Q: What is the target, and where is the site? These are the sequences.

Target: MSEQTGSESSNGASGVGRPSTRAARLQMVRQLLADNVVTSQAQLSELLAREGFPVTQATMSRDLDEVNAAKTRLADGTIAYAVADQVPLATVPESNGQGRGEQQLAKILTGLVVSVAHASNFVIVHTPAGAAQYVASGIDKHSIDGVLGTIAGDDTILIICSDDTTAGRRAEWMLRISSRS

Starting minibinder, 93 residues: SNKDIKDLSKEQLKEFIAKLKELKEAVKSEDGKDLKKAKKLIKILAKSYAKYGIDGKEEKEVMIYVLKKAGKKGFLKAIRIMIKLQKELAAAQ

Structure prediction before any mutation:
Amino acid sequence: MSEQTGSESSNGASGVGRPSTRAARLQMVRQLLADNVVTSQAQLSELLAREGFPVTQATMSRDLDEVNAAKTRLADGTIAYAVADQVPLATVPESNGQGRGEQQLAKILTGLVVSVAHASNFVIVHTPAGAAQYVASGIDKHSIDGVLGTIAGDDTILIICSDDTTAGRRAEWMLRISSRS
Amino acid sequence: SNKDIKDLSKEQLKEFIAKLKELKEAVKSEDGKDLKKAKKLIKILAKSYAKYGIDGKEEKEVMIYVLKKAGKKGFLKAIRIMIKLQKELAAAQ
């Protein structure tokens, strides 16, 4: 309840809305993204207001960041907001260059990639002992375009790509993002 | 050679899928870590890639490396992904 009344005047909170919490609002955002094809923040803000959670554009942007939502390309080419843990396989982006996902993956990889090699449609990543499962999990979680899956041992990861050209690009990309401070 | 698995014909892909399935069964059926039949089949698979202009040495080295580093369970996962990829490529033709 207090979130709406204690906010900035530009938050657009109505005096007639039911009390709400930030947690309840974020859950509704997740539900709306799961149940609808949402192509803009304005569309999501309108849906959210209909559910009793009017928010400003700034709050909408922060809410999307909080639930870890990003625009993704659906199977039919439509670009829509989705939360990664709710996205069906058919809606996983093919390649959209998401900065947020890449930054998170760069953090995971930094200091943990000892070497990267490319052979056929494979990328071979070496890590410090015991780190391969963690790094491979990070790669799988971020649904990188052209990466079909990973297999990890103790210090070695095999990344299987769709073709040789893709594996070469992914290997070079991984070296680039893992070498950032 | 500069050929890639996506450049293979539907018939060539079916041949490789059959070999990958045979490799999968050999890995599943062998006890312990000896895996003699699986290693022999990996060499045969590499020669089949070379027949169609794909560098089968890289494929062989990668498969043996994965078997060594990811164990039987990890290797079986890799084979399943490779079969799926090649089936999808064949179906797209």

A: The target is the arginine repressor of Bifidobacterium animalis. The site consists mostly of strands and loops, around target residues Ala119 to Ile124 and Leu148 to Thr165. All structures and binding effects here are computed, and would need experiments to confirm them.

Q: What do the binder mutations I5S and I81V do together?

A: They are predicted to be damaging. Ile5, in a loop, becomes small and polar, while Ile81, in helix 4, loses a carbon. Neither this design nor the start has a reliable placement on the target, so contacts cannot explain the result.

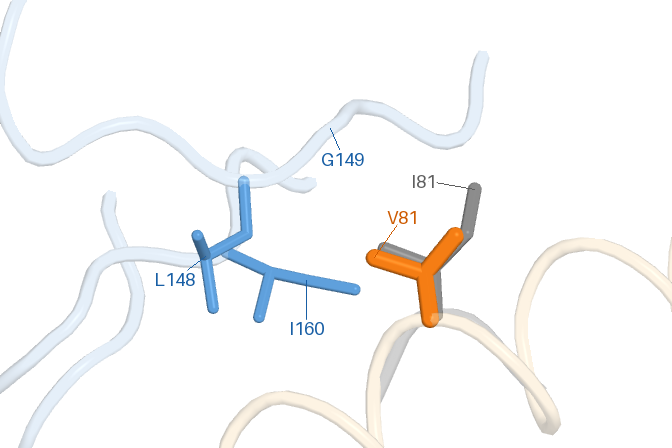
I81V near target Leu148, Gly149 and Ile160, with the old binder overlaid on the new pose, the old side chain gray, the new orange and target residues blue. Each close-up shows one of several predicted models, with close polar atoms joined by dashes; some don't hold up in repeat predictions, and the text doesn't count them.

Q: What about D4K, G74V and L85Y?

A: That design scores below the start. It reverses a loop charge and adds bulk at two places in helix 4. With its position on the target uncertain, no contact accounts for the drop.

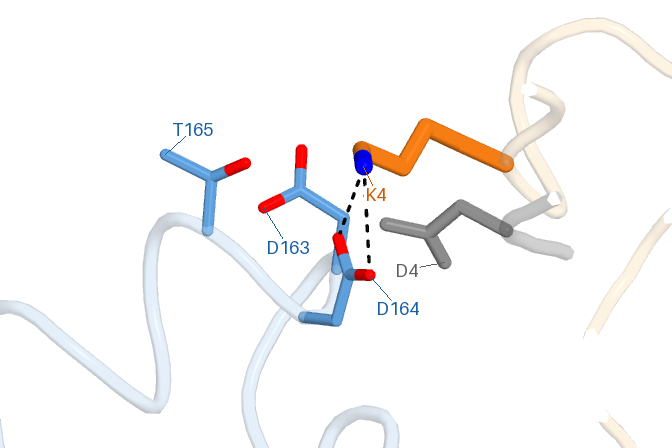
D4K with target Asp163, Asp164 and Thr165.

Q: And E58D, A70K and L85P?

A: These are also predicted to be damaging. Helix 3 gets a shorter acid and a new positive charge. Proline may disrupt helix 4, but its effect is not isolated, and the binding arrangement remains unclear.

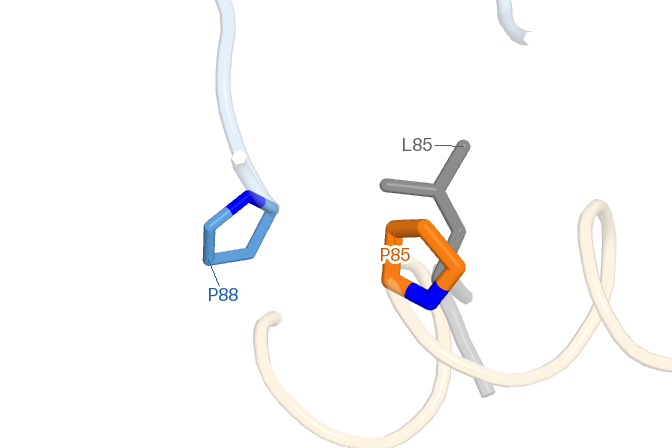
L85P near target Pro88, with the old binder overlaid on the new pose.

Q: How does D4N fare alone?

A: It is predicted to be tolerated, scoring about level with the start, and is not kept. The loop loses a negative charge with little change in size, and there is still no dependable pose.

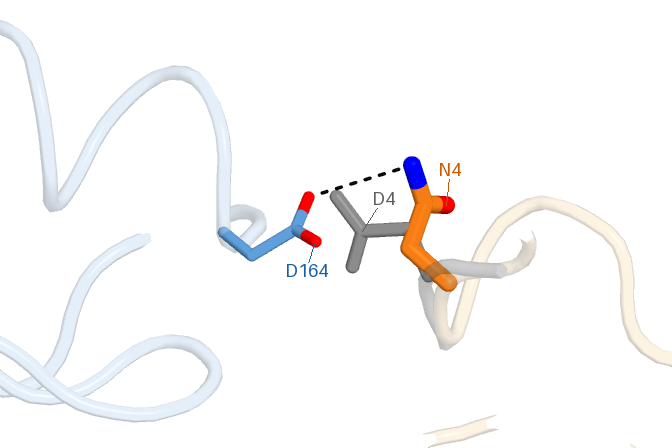
D4N near target Asp164, with the old binder overlaid on the new pose.

Q: What happens with K6Y, Y65H and A78L?

A: The design scores below the start. A loop lysine becomes aromatic, helix 3 gets a smaller ring and helix 4 a larger hydrophobic side chain. Their contacts are too uncertain to interpret.

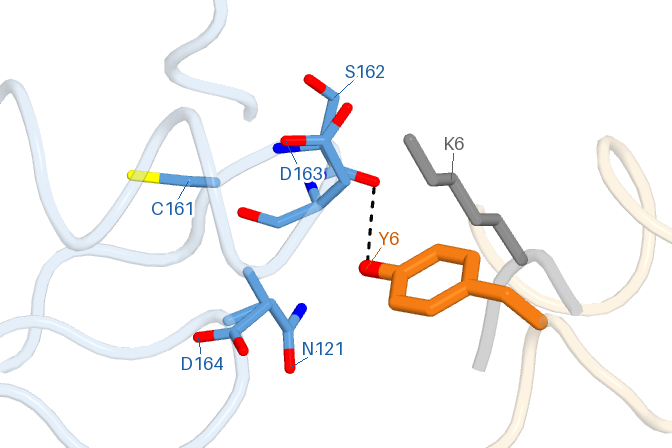
K6Y with target Asn121 and Cys161 through Asp164.

Q: What does S48L do?

A: It is predicted to be tolerated, making no clear difference, and is not carried forward. Exchanging a small hydroxyl side chain for a hydrophobic one in helix 2 leaves the placement unsettled.

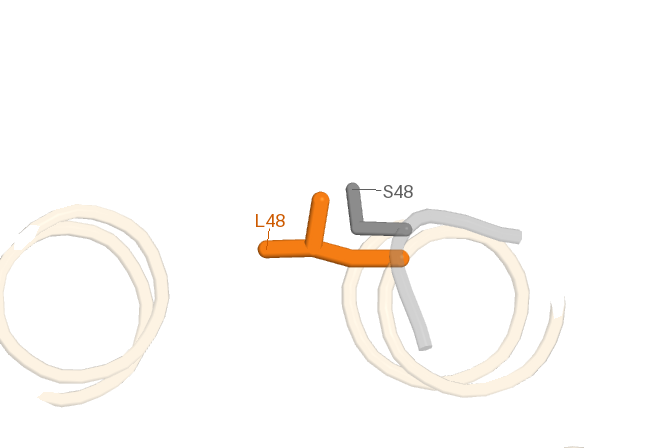
S48L, with no target residue close enough to draw.

Q: And I5W?

A: It scores below the start. The loop receives a bulky aromatic side chain, but without a trustworthy pose the cause is unknown.

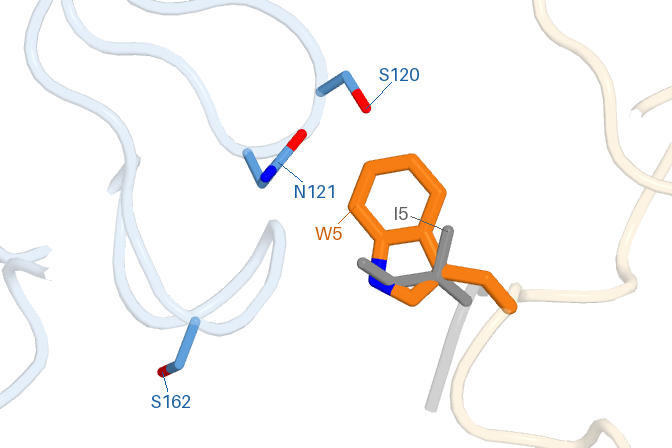
I5W near target Ser120, Asn121 and Ser162, with the old binder overlaid on the new pose.

Q: How about V62L?

A: It is predicted to be damaging, so the start remains the best design so far. This helix 3 residue stays hydrophobic, suggesting that size or branching matters, though no reliable contacts confirm that.

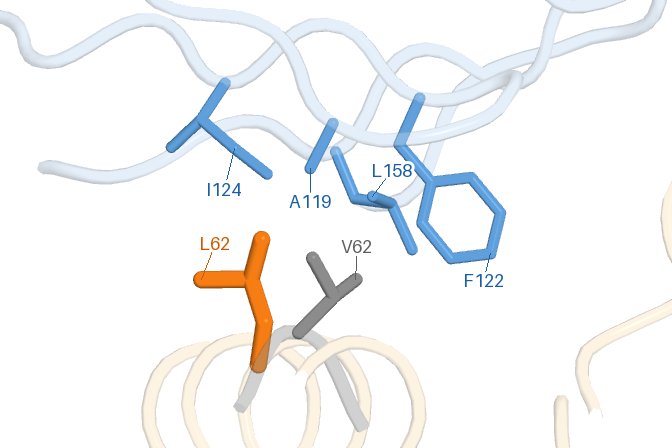
V62L with target Ala119, Phe122, Ile124 and Leu158.

Q: What comes of E59M, Y65F and A70N?

A: This design scores far above the start and becomes the best design so far. It now has a credible pose, with all three mutations in helix 3. The binder's Phe65 rests against target Thr156, its Asn70 against target Ile151, and its Met59 just grazes target Phe122. Losing the tyrosine hydroxyl may make the ring easier to bury, but no single mutation can take the credit.

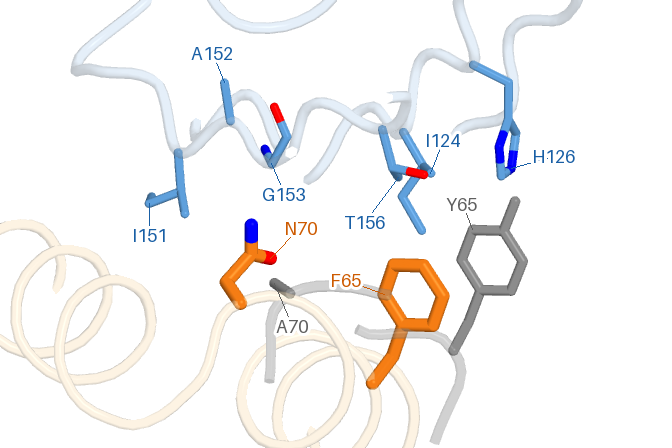
Y65F and A70N with target Ile124, His126, Ile151, Ala152, Gly153 and Thr156.

Q: On that background, what do F16L and M59E do?

A: They are predicted to be advantageous, and both are kept. Binder position 16, in helix 1, has no lasting target contact before or after. The restored Glu59 replaces methionine's glancing contact with a hydrogen bond to target Ser120, and binder Phe65 now lies against target Ile124. A carboxylate plausibly suits that polar loop, although Leu16 could contribute through the fold. The earlier gain therefore seems not to require Met59.

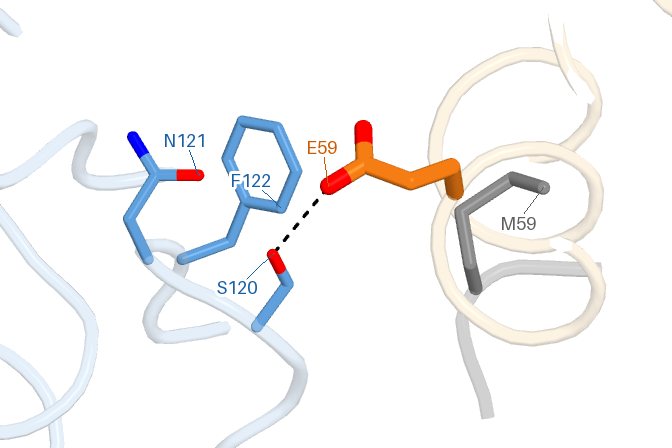
M59E with target Ser120, Asn121 and Phe122.

Q: What is the effect of G74Q?

A: It is predicted to be strongly damaging. In binder helix 4, Gly74 only brushes target Ile151, whereas glutamine presses against it. Binder Glu59 gains contact with target Phe122, but binder Phe65 loses target Ile124. The added bulk may shift the binder out of a better fit.

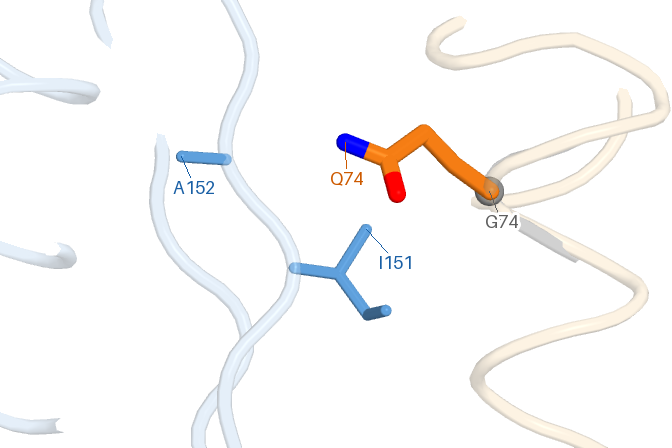
G74Q near target Ile151 and Ala152, with the old binder overlaid on the new pose.

Q: And I5L with I81H?

A: The pair scores far below the best design so far, and the pose becomes unreliable. Beforehand, binder Ile5 only skims target Ser162, while binder Ile81 sits against target Gly149 and Ile160. Putting a polar ring on that nonpolar patch is the likelier problem, though the two mutations are not separated.

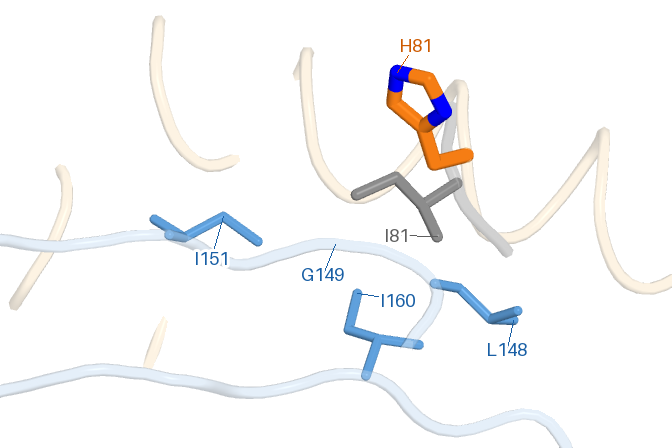
I81H overlaid on the earlier design's pose, near target Leu148, Gly149, Ile151 and Ile160.

Q: What about K6R, E58H and L85S?

A: Together they are predicted to be severely damaging, leaving no dependable placement. Before the change, binder Lys6 forms a salt bridge with target Asp163. Binder Glu58 touches target Ala119 and hydrogen-bonds to the backbone of target Ser120, and binder Leu85 lies against target Leu148 and Ser162. Arginine preserves the charge, so losing the carboxylate or the hydrophobic leucine may matter more.

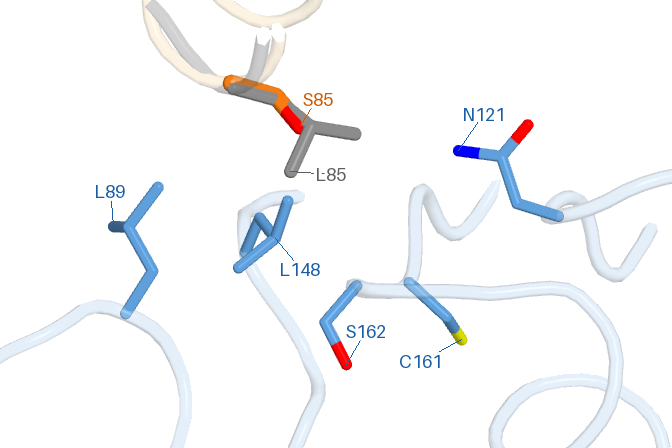
L85S overlaid on the earlier design's pose, near target Leu89, Asn121, Leu148, Cys161 and Ser162.

Q: How does N70F fare?

A: It scores above the best design so far and is kept. Binder Asn70 contacts only target Ile151, while phenylalanine also reaches target Ala152, Gly153, Thr156, Ile157 and Leu158. Elsewhere, binder Glu58 adds a hydrogen bond to target Ser120, and binder Ala78 loses contact with target Ile151. This mutation comes alone, so it earns the credit, probably because its broad ring covers a largely nonpolar surface better than an amide can.

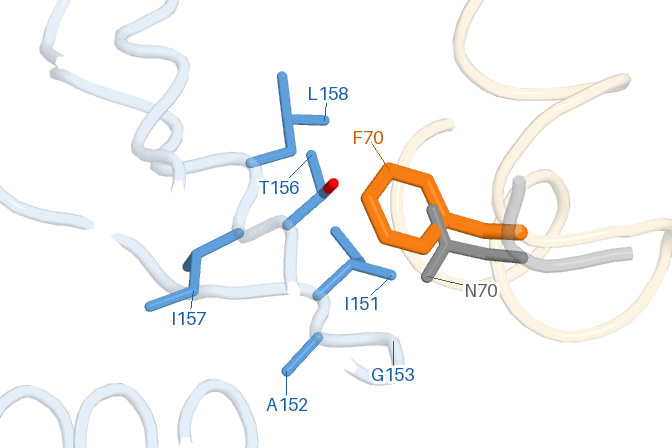
N70F with target Ile151, Ala152, Gly153, Thr156, Ile157 and Leu158.

Q: What do F65L and M82F do?

A: They are predicted to be strongly damaging. Binder Leu65 still meets target Ile124, and binder Phe82 keeps methionine's partners, target Asn121 and Phe122. However, binder Glu58 loses its added hydrogen bond, and binder Lys69 no longer rests against target Thr156. The altered shapes may disturb the surrounding interface, but either mutation could be responsible.

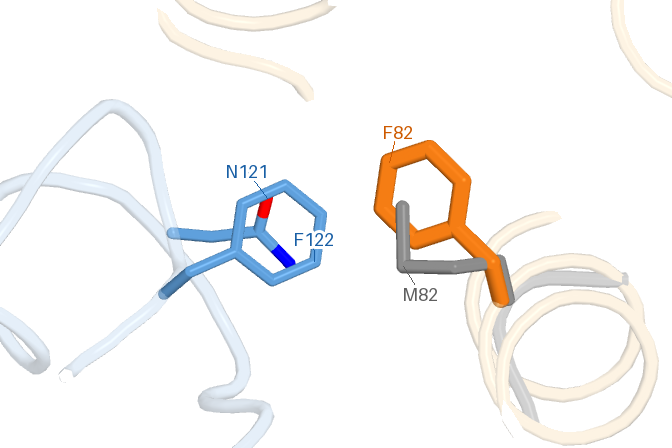
M82F near target Asn121 and Phe122, with the old binder overlaid on the new pose.

Q: What does G74Q do with Phe70 in the binder?

A: It again scores far below the best design so far. Glutamine turns glycine's light touch on target Ile151 into fuller contact, and binder Ala78 regains that same partner, but binder Glu58 loses a hydrogen bond to target Ser120. A large drop on both backgrounds suggests there is little room at position 74.

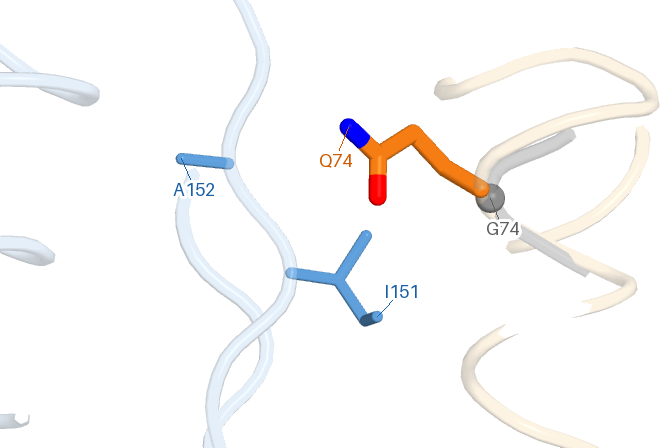
G74Q with target Ile151 and Ala152.

Q: Which design is best overall?

A: The one produced by N70F, which scores far above the start and has a confidently predicted interface. Its net mutations are F16L, Y65F and A70F.

Final sequence: SNKDIKDLSKEQLKELIAKLKELKEAVKSEDGKDLKKAKKLIKILAKSYAKYGIDGKEEKEVMIFVLKKFGKKGFLKAIRIMIKLQKELAAAQ

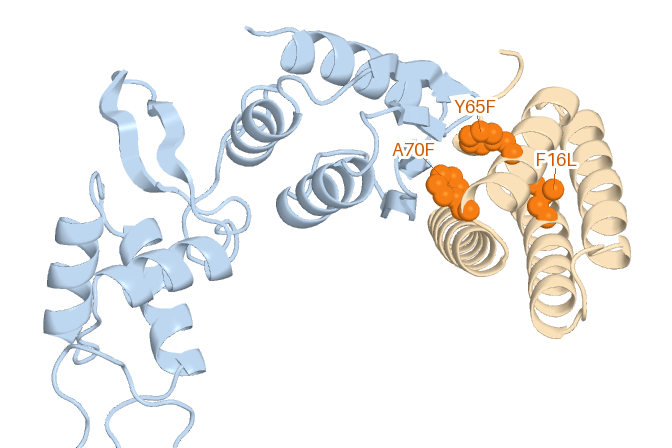
The final complex, with the target pale blue, the binder pale orange and side chains that differ from the start as orange spheres.

Q: What does this target want from a binder?

A: The predictions favor a hydrophobic face on binder helices 3 and 4, laid across the target's strands. The clearest evidence supports an aromatic ring at binder position 70, over target Ile151 and Leu158. Along helix 3, binder Val62, Phe65 and Val66 meet target Phe122, Ile124 and Leu158, respectively. From helix 4, binder Ile81, Met82 and Leu85 meet target Ile160, Phe122 and Leu148.

Around that face, the modelled interface uses polar side chains. Binder Glu58 and Glu59 hydrogen-bond to target Ser120, binder Lys6 and Lys69 pair with target Asp163 and Asp155, and binder Lys77 hydrogen-bonds to the backbone of target Thr150. Binder Asp4 hydrogen-bonds to the backbone of target Asp164 despite the like charges nearby. Most of these contributions are not tested singly.

The predictions favor keeping glycine over glutamine at binder position 74, and valine over leucine at 62. Less certainly, since the mutations come in groups, they disfavor polar replacements at 81 and 85, and reshaping 65 and 82 together.